Mutations in a nanobody designed against a Lactobacillus DUF2922 protein

The target is a DUF2922 domain-containing protein from Lactobacillus, possibly a single domain of it.

Target sequence: MAETTKALKLTFTNSEGKKSSLTLSKVAKDLTPEIIGQAMEKISQANVFNKEGKDLYISPQGAVYIERTVTDAYTNPEAKDDKQD

Starting nanobody, numbered sequentially along the chain: EVQLQASGGGLVQAGGSLRLSCAASGRTSSTFSMAWFRQAPGKEREFVTAINWIFDTISYTDSVKGRFTISRDNAKNTVYLEMNSLKPEDTAVYYCATDGGKIVSDLGSEKEYNYWGQGTQVTVSS

All structures and binding effects described here were predicted by computation, and none were measured.

Round 1 made Ser30Ile in the nanobody's CDR1, where serine lay against target Val48. Predicted affinity was essentially unchanged. Isoleucine met the same valine, with no evident benefit from its extra hydrophobic surface, and the starting design remained the parent.

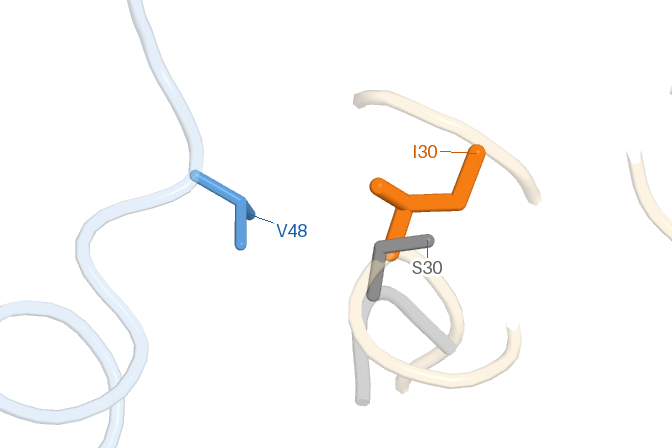
Ser30Ile beside target Val48, with the old side chain in gray, the new one in orange and target residues in blue. These views use one predicted model apiece and draw its polar contacts as dashes; the text goes by what most predictions agree on, which may be fewer bonds.

Round 2 tried Trp53Gln+Thr57Met in CDR2. Trp53 had a backbone hydrogen bond with target Lys42, and Thr57 only grazed target Ala28 and Leu31. The variant was a poorer predicted binder and could not be placed reliably on the target. The tryptophan ring may have supported the loop, or methionine may have been too long, but the effects could not be separated.

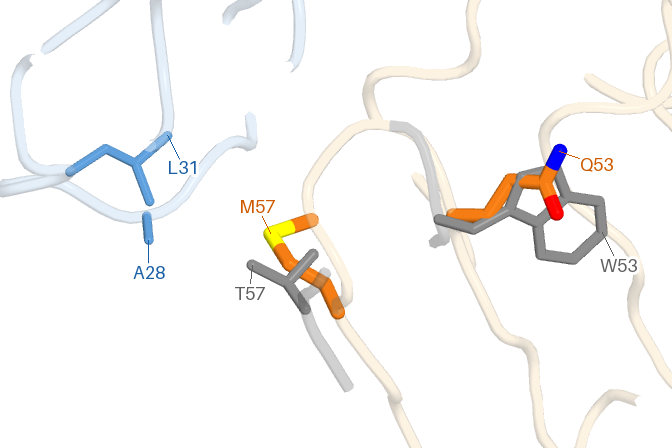
Trp53Gln+Thr57Met, with target Ala28 and Leu31.

Round 3 returned to the serine beside target Val48 with Ser30Thr. Predicted affinity stayed about level, and the parent was retained. Threonine kept the contact, as isoleucine had, suggesting a tolerant position.

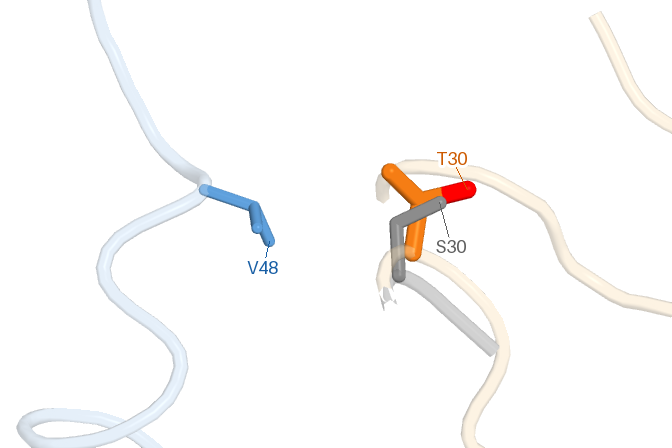
Ser30Thr next to target Val48.

Round 4 introduced Ile54Lys in CDR2. The isoleucine rested on Ala39, Lys42 and Ile43 of a target helix and had a backbone hydrogen bond with Lys42. Predicted affinity was much lower, and no dependable binding pose emerged. A positive charge was probably ill suited to a largely nonpolar spot bordered by another lysine.

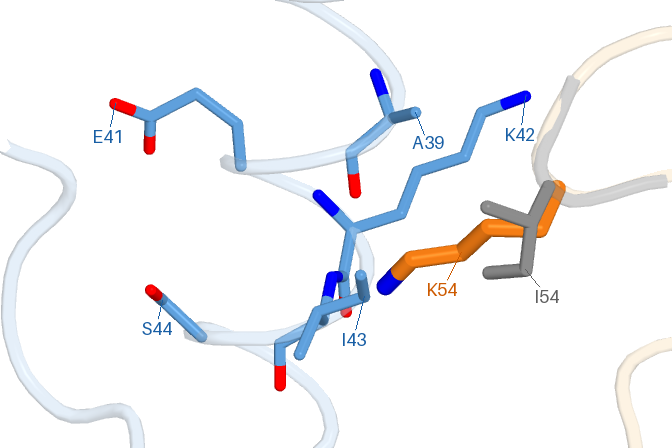
Ile54Lys laid onto the parent's pose, near target Ala39, Lys42 and Ile43.

Round 5 paired Ile54Met+Ile103Met, replacing the isoleucine on that helix and one in CDR3 that packed against target Leu22, Leu24, Ile43 and Phe49. This was a far poorer predicted binder, with an uncertain pose. Both side chains stayed hydrophobic, so a compact, branched shape may matter at one or both sites.

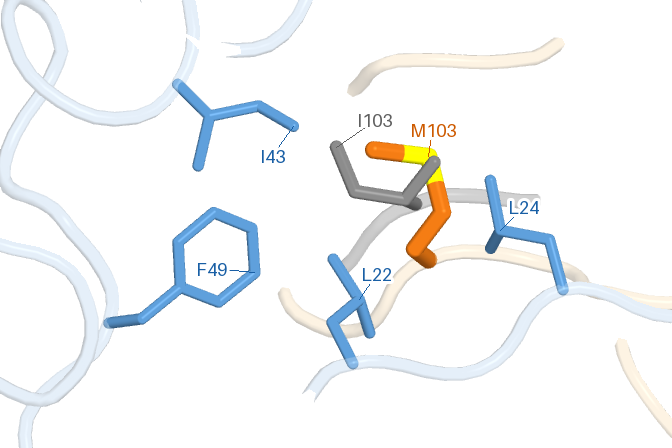
Ile103Met among target Leu22, Leu24, Ile43 and Phe49.

Round 6 combined Thr57Val+Ser105Asp. Thr57 had only slight contact with target Ala28 and Leu31, while Ser105 in CDR3 touched target Leu24 and hydrogen-bonded to the backbone of Ser25 and Lys26. Predicted affinity was higher, and this variant became the parent. Val57 packed on target Val27. Asp105 kept the serine's interactions and added packing on target Ser25 and Lys26, a further hydrogen bond to Ser25, and bonds to the Val27 backbone, including one from its own backbone. The nanobody's Leu107 also reached target Val27, and its Phe55 gained target Ala28 while losing Leu8. A carboxylate suits exposed backbone amides, and valine suits a nonpolar neighbor, so either mutation could have contributed.

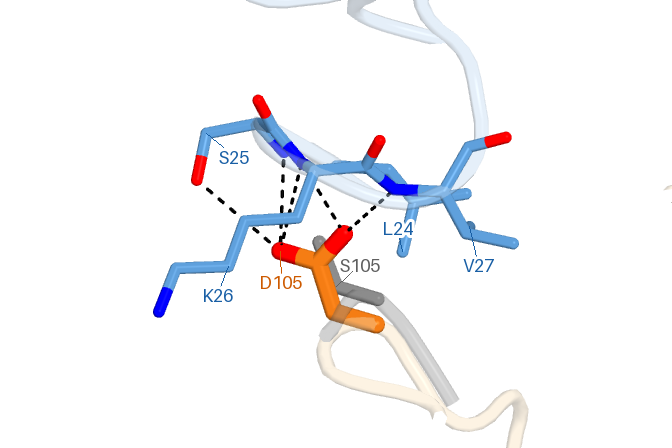
Ser105Asp with target Leu24, Ser25, Lys26 and Val27.

Round 7 tested Phe32Trp+Ile54Gln. Phe32 in CDR1 covered target Ala46, Val48 and Phe49, and Ile54 sat on target Ala39, Lys42 and Ile43. Predicted affinity was far lower, and the complex could not be modelled with confidence. A polar amide on the hydrophobic helix face was a plausible cause, though the larger ring may also have fitted badly.

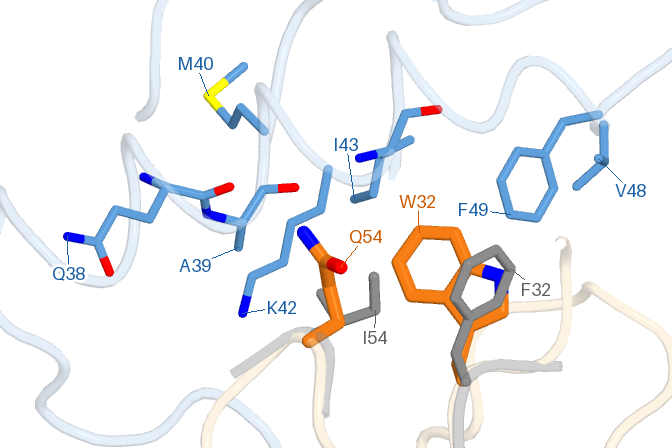
Phe32Trp+Ile54Gln laid onto the parent's pose, with target residues including Ala39, Lys42, Ile43, Val48 and Phe49.

Round 8 made Phe32Leu+Gly101Arg, changing the ring on target Ala46, Val48 and Phe49 and a CDR3 glycine that just brushed Phe49. The result was a poorer predicted binder. Leu32 held only Phe49, and Arg101 remained at the fringe of that residue. Reduced coverage of the patch could explain this, as could the loss of glycine's flexibility.

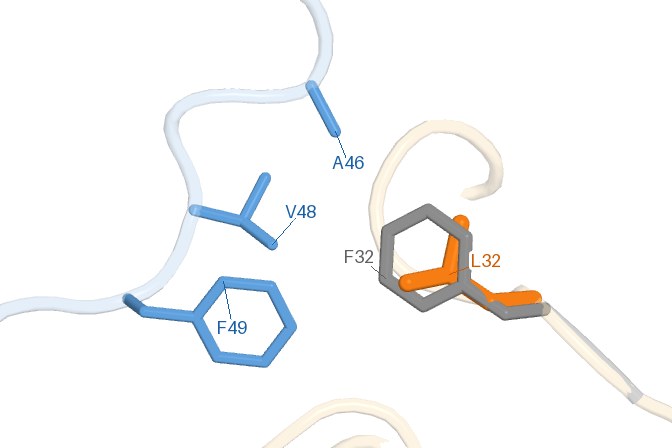
Phe32Leu facing target Ala46, Val48 and Phe49.

Round 9 brought together Ile54Leu+Asp105Thr. Ile54 lay along the target helix at Lys42, and Asp105 was hydrogen-bonded to the target loop from Ser25 to Val27. Predicted affinity came out much lower. Leu54 kept the packing but lost the backbone hydrogen bond, while Thr105 retained only a contact with target Leu24. The nanobody's Phe32 also slipped off target Ala46 and Val48, and its Phe55 left target Ala28. The missing hydrogen bonds probably loosened the wider interface, although neither mutation could be blamed alone.

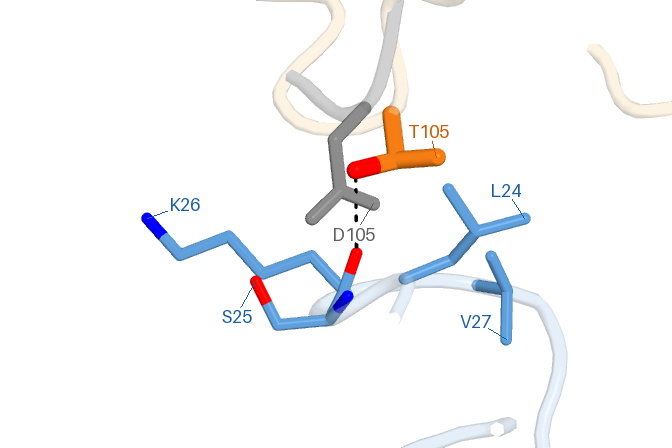
Asp105Thr beside target Leu24 through Val27.

Round 10 placed Ile103Thr in the cluster formed by target Leu22, Leu24, Ile43 and Phe49. The mutant was a much poorer predicted binder and had no trustworthy pose. Threonine is branched like isoleucine but smaller and polar, so it probably underfilled the site and left a hydroxyl without a partner.

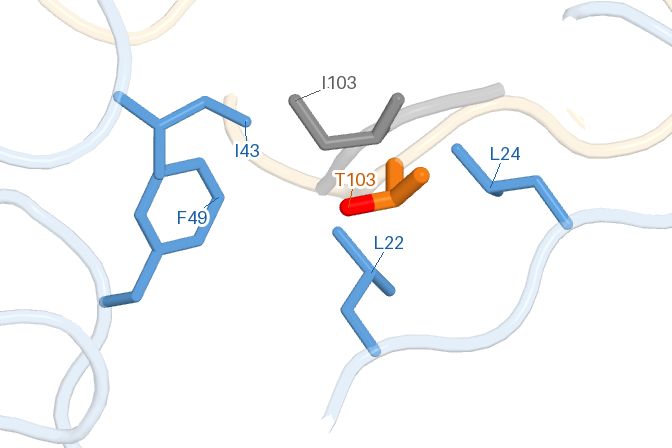
Ile103Thr laid onto the parent's pose, among target Leu22, Leu24, Ile43 and Phe49.

Round 11 tried Ile103Ala+Leu107Ile, altering the same isoleucine and the CDR3 leucine on target Val27. Predicted affinity was again far lower, and the placement was unresolved. Alanine would be expected to leave a gap in the hydrophobic cluster, in keeping with round 10, but the mutation at 107 may have added to the loss.

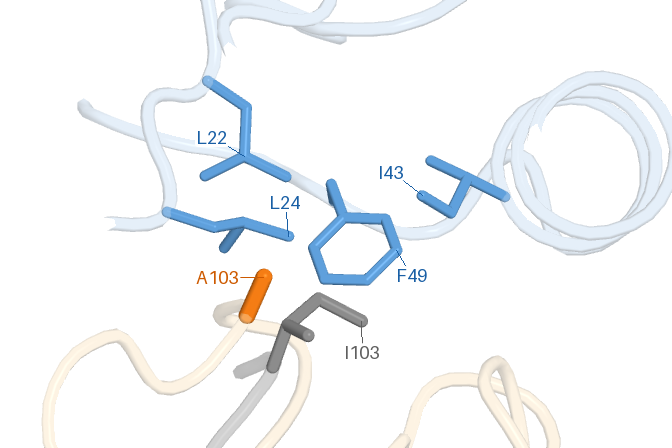
Ile103Ala with target Leu22, Leu24, Ile43 and Phe49.

Round 12 applied Phe32Tyr+Phe55Met. Phe32 lay over target Ala46, Val48 and Phe49, and Phe55 in CDR2 spanned target Leu24, Val27, Ala28, Leu31 and Ala39. The pair gave a far poorer predicted binder. Tyr32 touched only Ala46, Met55 reached only Leu31 and Ala39, and the nanobody's Ile54 lost its hydrogen bond to target Lys42. An added hydroxyl and a missing ring may each have disturbed the nonpolar packing.

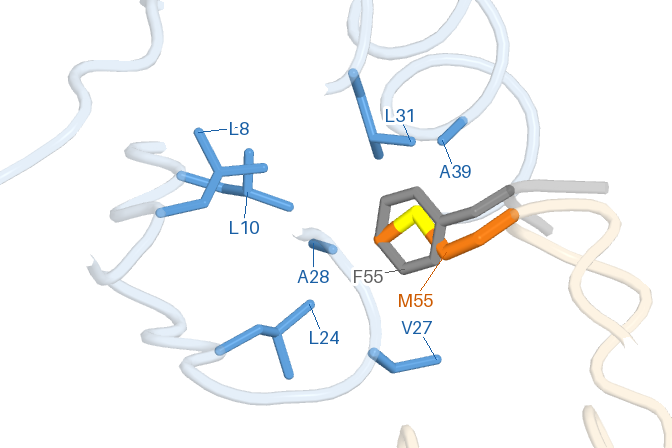
Phe55Met with target residues including Leu24, Val27, Ala28, Leu31 and Ala39.

Round 13 made Asn52Asp at a CDR2 position that touched target Val27. Predicted affinity was higher, and the mutation was carried forward in a new parent. Asp52 still touched Val27, and the nanobody's Phe55 gained target Leu10, while its Ser30 left target Val48 and its Ile103 left target Leu22. The aspartate formed no salt bridge with the target, so its own contacts did not explain the gain. A small shift that seated Phe55 better was one possibility.

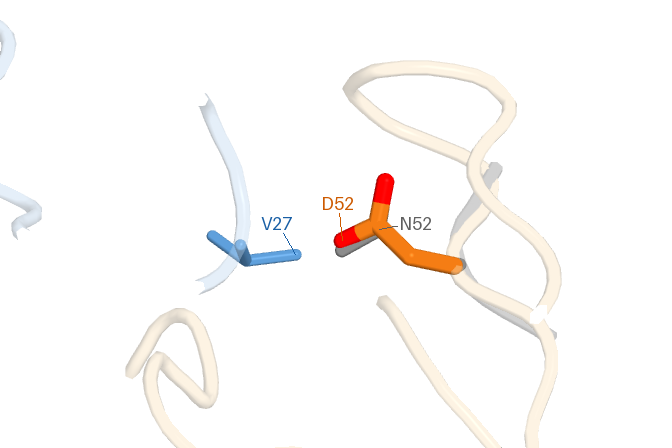
Asn52Asp next to target Val27.

Round 14 tested Asp105Thr alone, replacing the aspartate bonded to target Ser25, Lys26 and Val27. Against the new parent, predicted affinity was much lower. Thr105 packed on target Leu24 and Val27 but hydrogen-bonded only to the Ser25 backbone. The nanobody's Asp52 and Phe55 both lost target Val27, and Phe55 traded target Leu10 for Leu8. Threonine's branched side chain apparently could not engage this loop as aspartate or even the original serine had, which could also account for much of round 9.

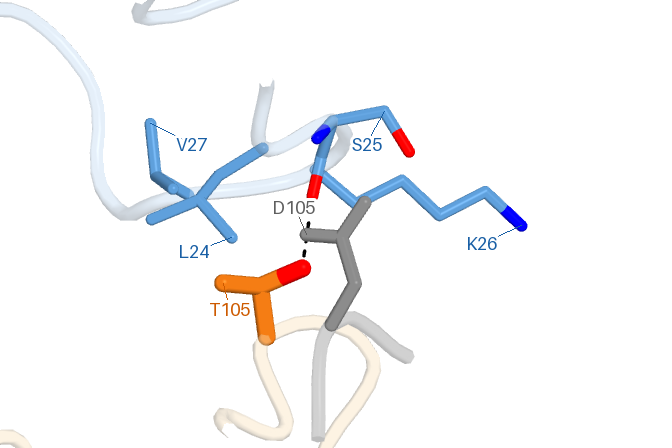
Asp105Thr against target Leu24, Ser25, Lys26 and Val27.

Round 15 introduced Lys102Phe in CDR3, where lysine made only glancing contact with target Phe49. This was a poorer predicted binder than the parent. The new ring scarcely reached Phe49 either, and the contacts offered no explanation for the decline.

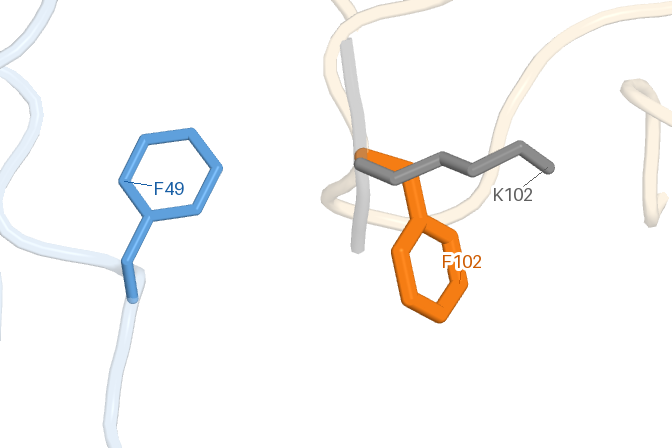
Lys102Phe near target Phe49.

Round 16 made Phe55Ser, replacing the ring that sat among target Leu10, Leu24, Val27, Ala28, Leu31 and Ala39. Predicted affinity was far lower, with no credible pose. Serine presumably left this hydrophobic pocket largely empty. Together with methionine's reduced reach in round 12, this suggested a need for a broad nonpolar side chain.

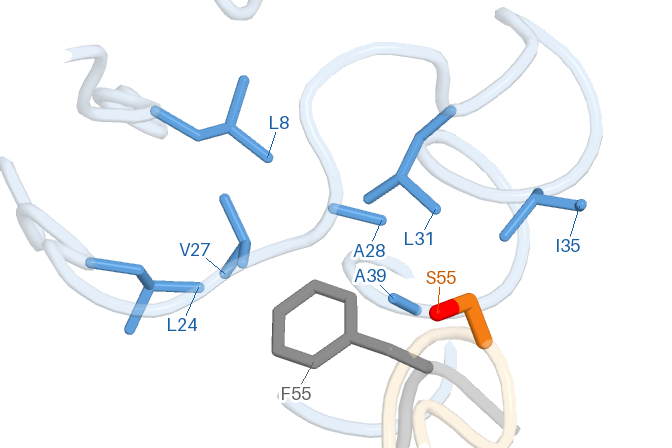
Phe55Ser with target residues including Leu24, Val27, Ala28, Leu31 and Ala39.

The best design was the parent from round 13, carrying Asn52Asp+Thr57Val+Ser105Asp. It was a far better predicted binder than the starting nanobody, and its interface was modelled with confidence.

Final sequence: EVQLQASGGGLVQAGGSLRLSCAASGRTSSTFSMAWFRQAPGKEREFVTAIDWIFDVISYTDSVKGRFTISRDNAKNTVYLEMNSLKPEDTAVYYCATDGGKIVDDLGSEKEYNYWGQGTQVTVSS

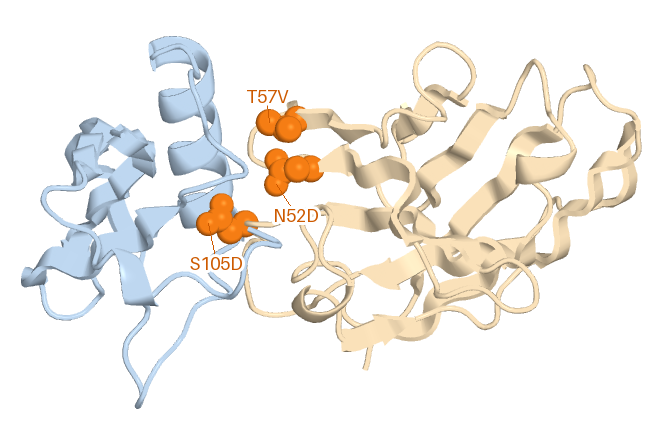
The whole final complex, with the target in pale blue, the nanobody in pale orange and side chains that differ from the start as orange spheres.

Overall, the predictions favored a nanobody with closely fitted hydrophobic side chains: Phe55 in the target pocket around Leu24 and Leu31, Ile54 on the target helix at Ala39 and Ile43, and Ile103 between target Leu24, Ile43 and Phe49. Phe32 over target Ala46, Val48 and Phe49 also looked worth keeping, though it was never changed alone.

Around these, the models favored acidic nanobody residues. Asp105 bonded to the target backbone from Ser25 to Val27, and Asp52 joined Val57 and Leu107 against target Val27. Asp56 and Asp106 formed salt bridges with target Lys42 and Lys26, respectively, but were never varied. On the nanobody, the predictions argued against small or polar replacements at 55 and 103, lysine at 54, threonine at 105 and phenylalanine at 102. Even conservative hydrophobic swaps at 32, 54, 55 and 103 appeared only in poorer predicted binders, always alongside another mutation, whereas position 30 accepted isoleucine or threonine with little predicted effect.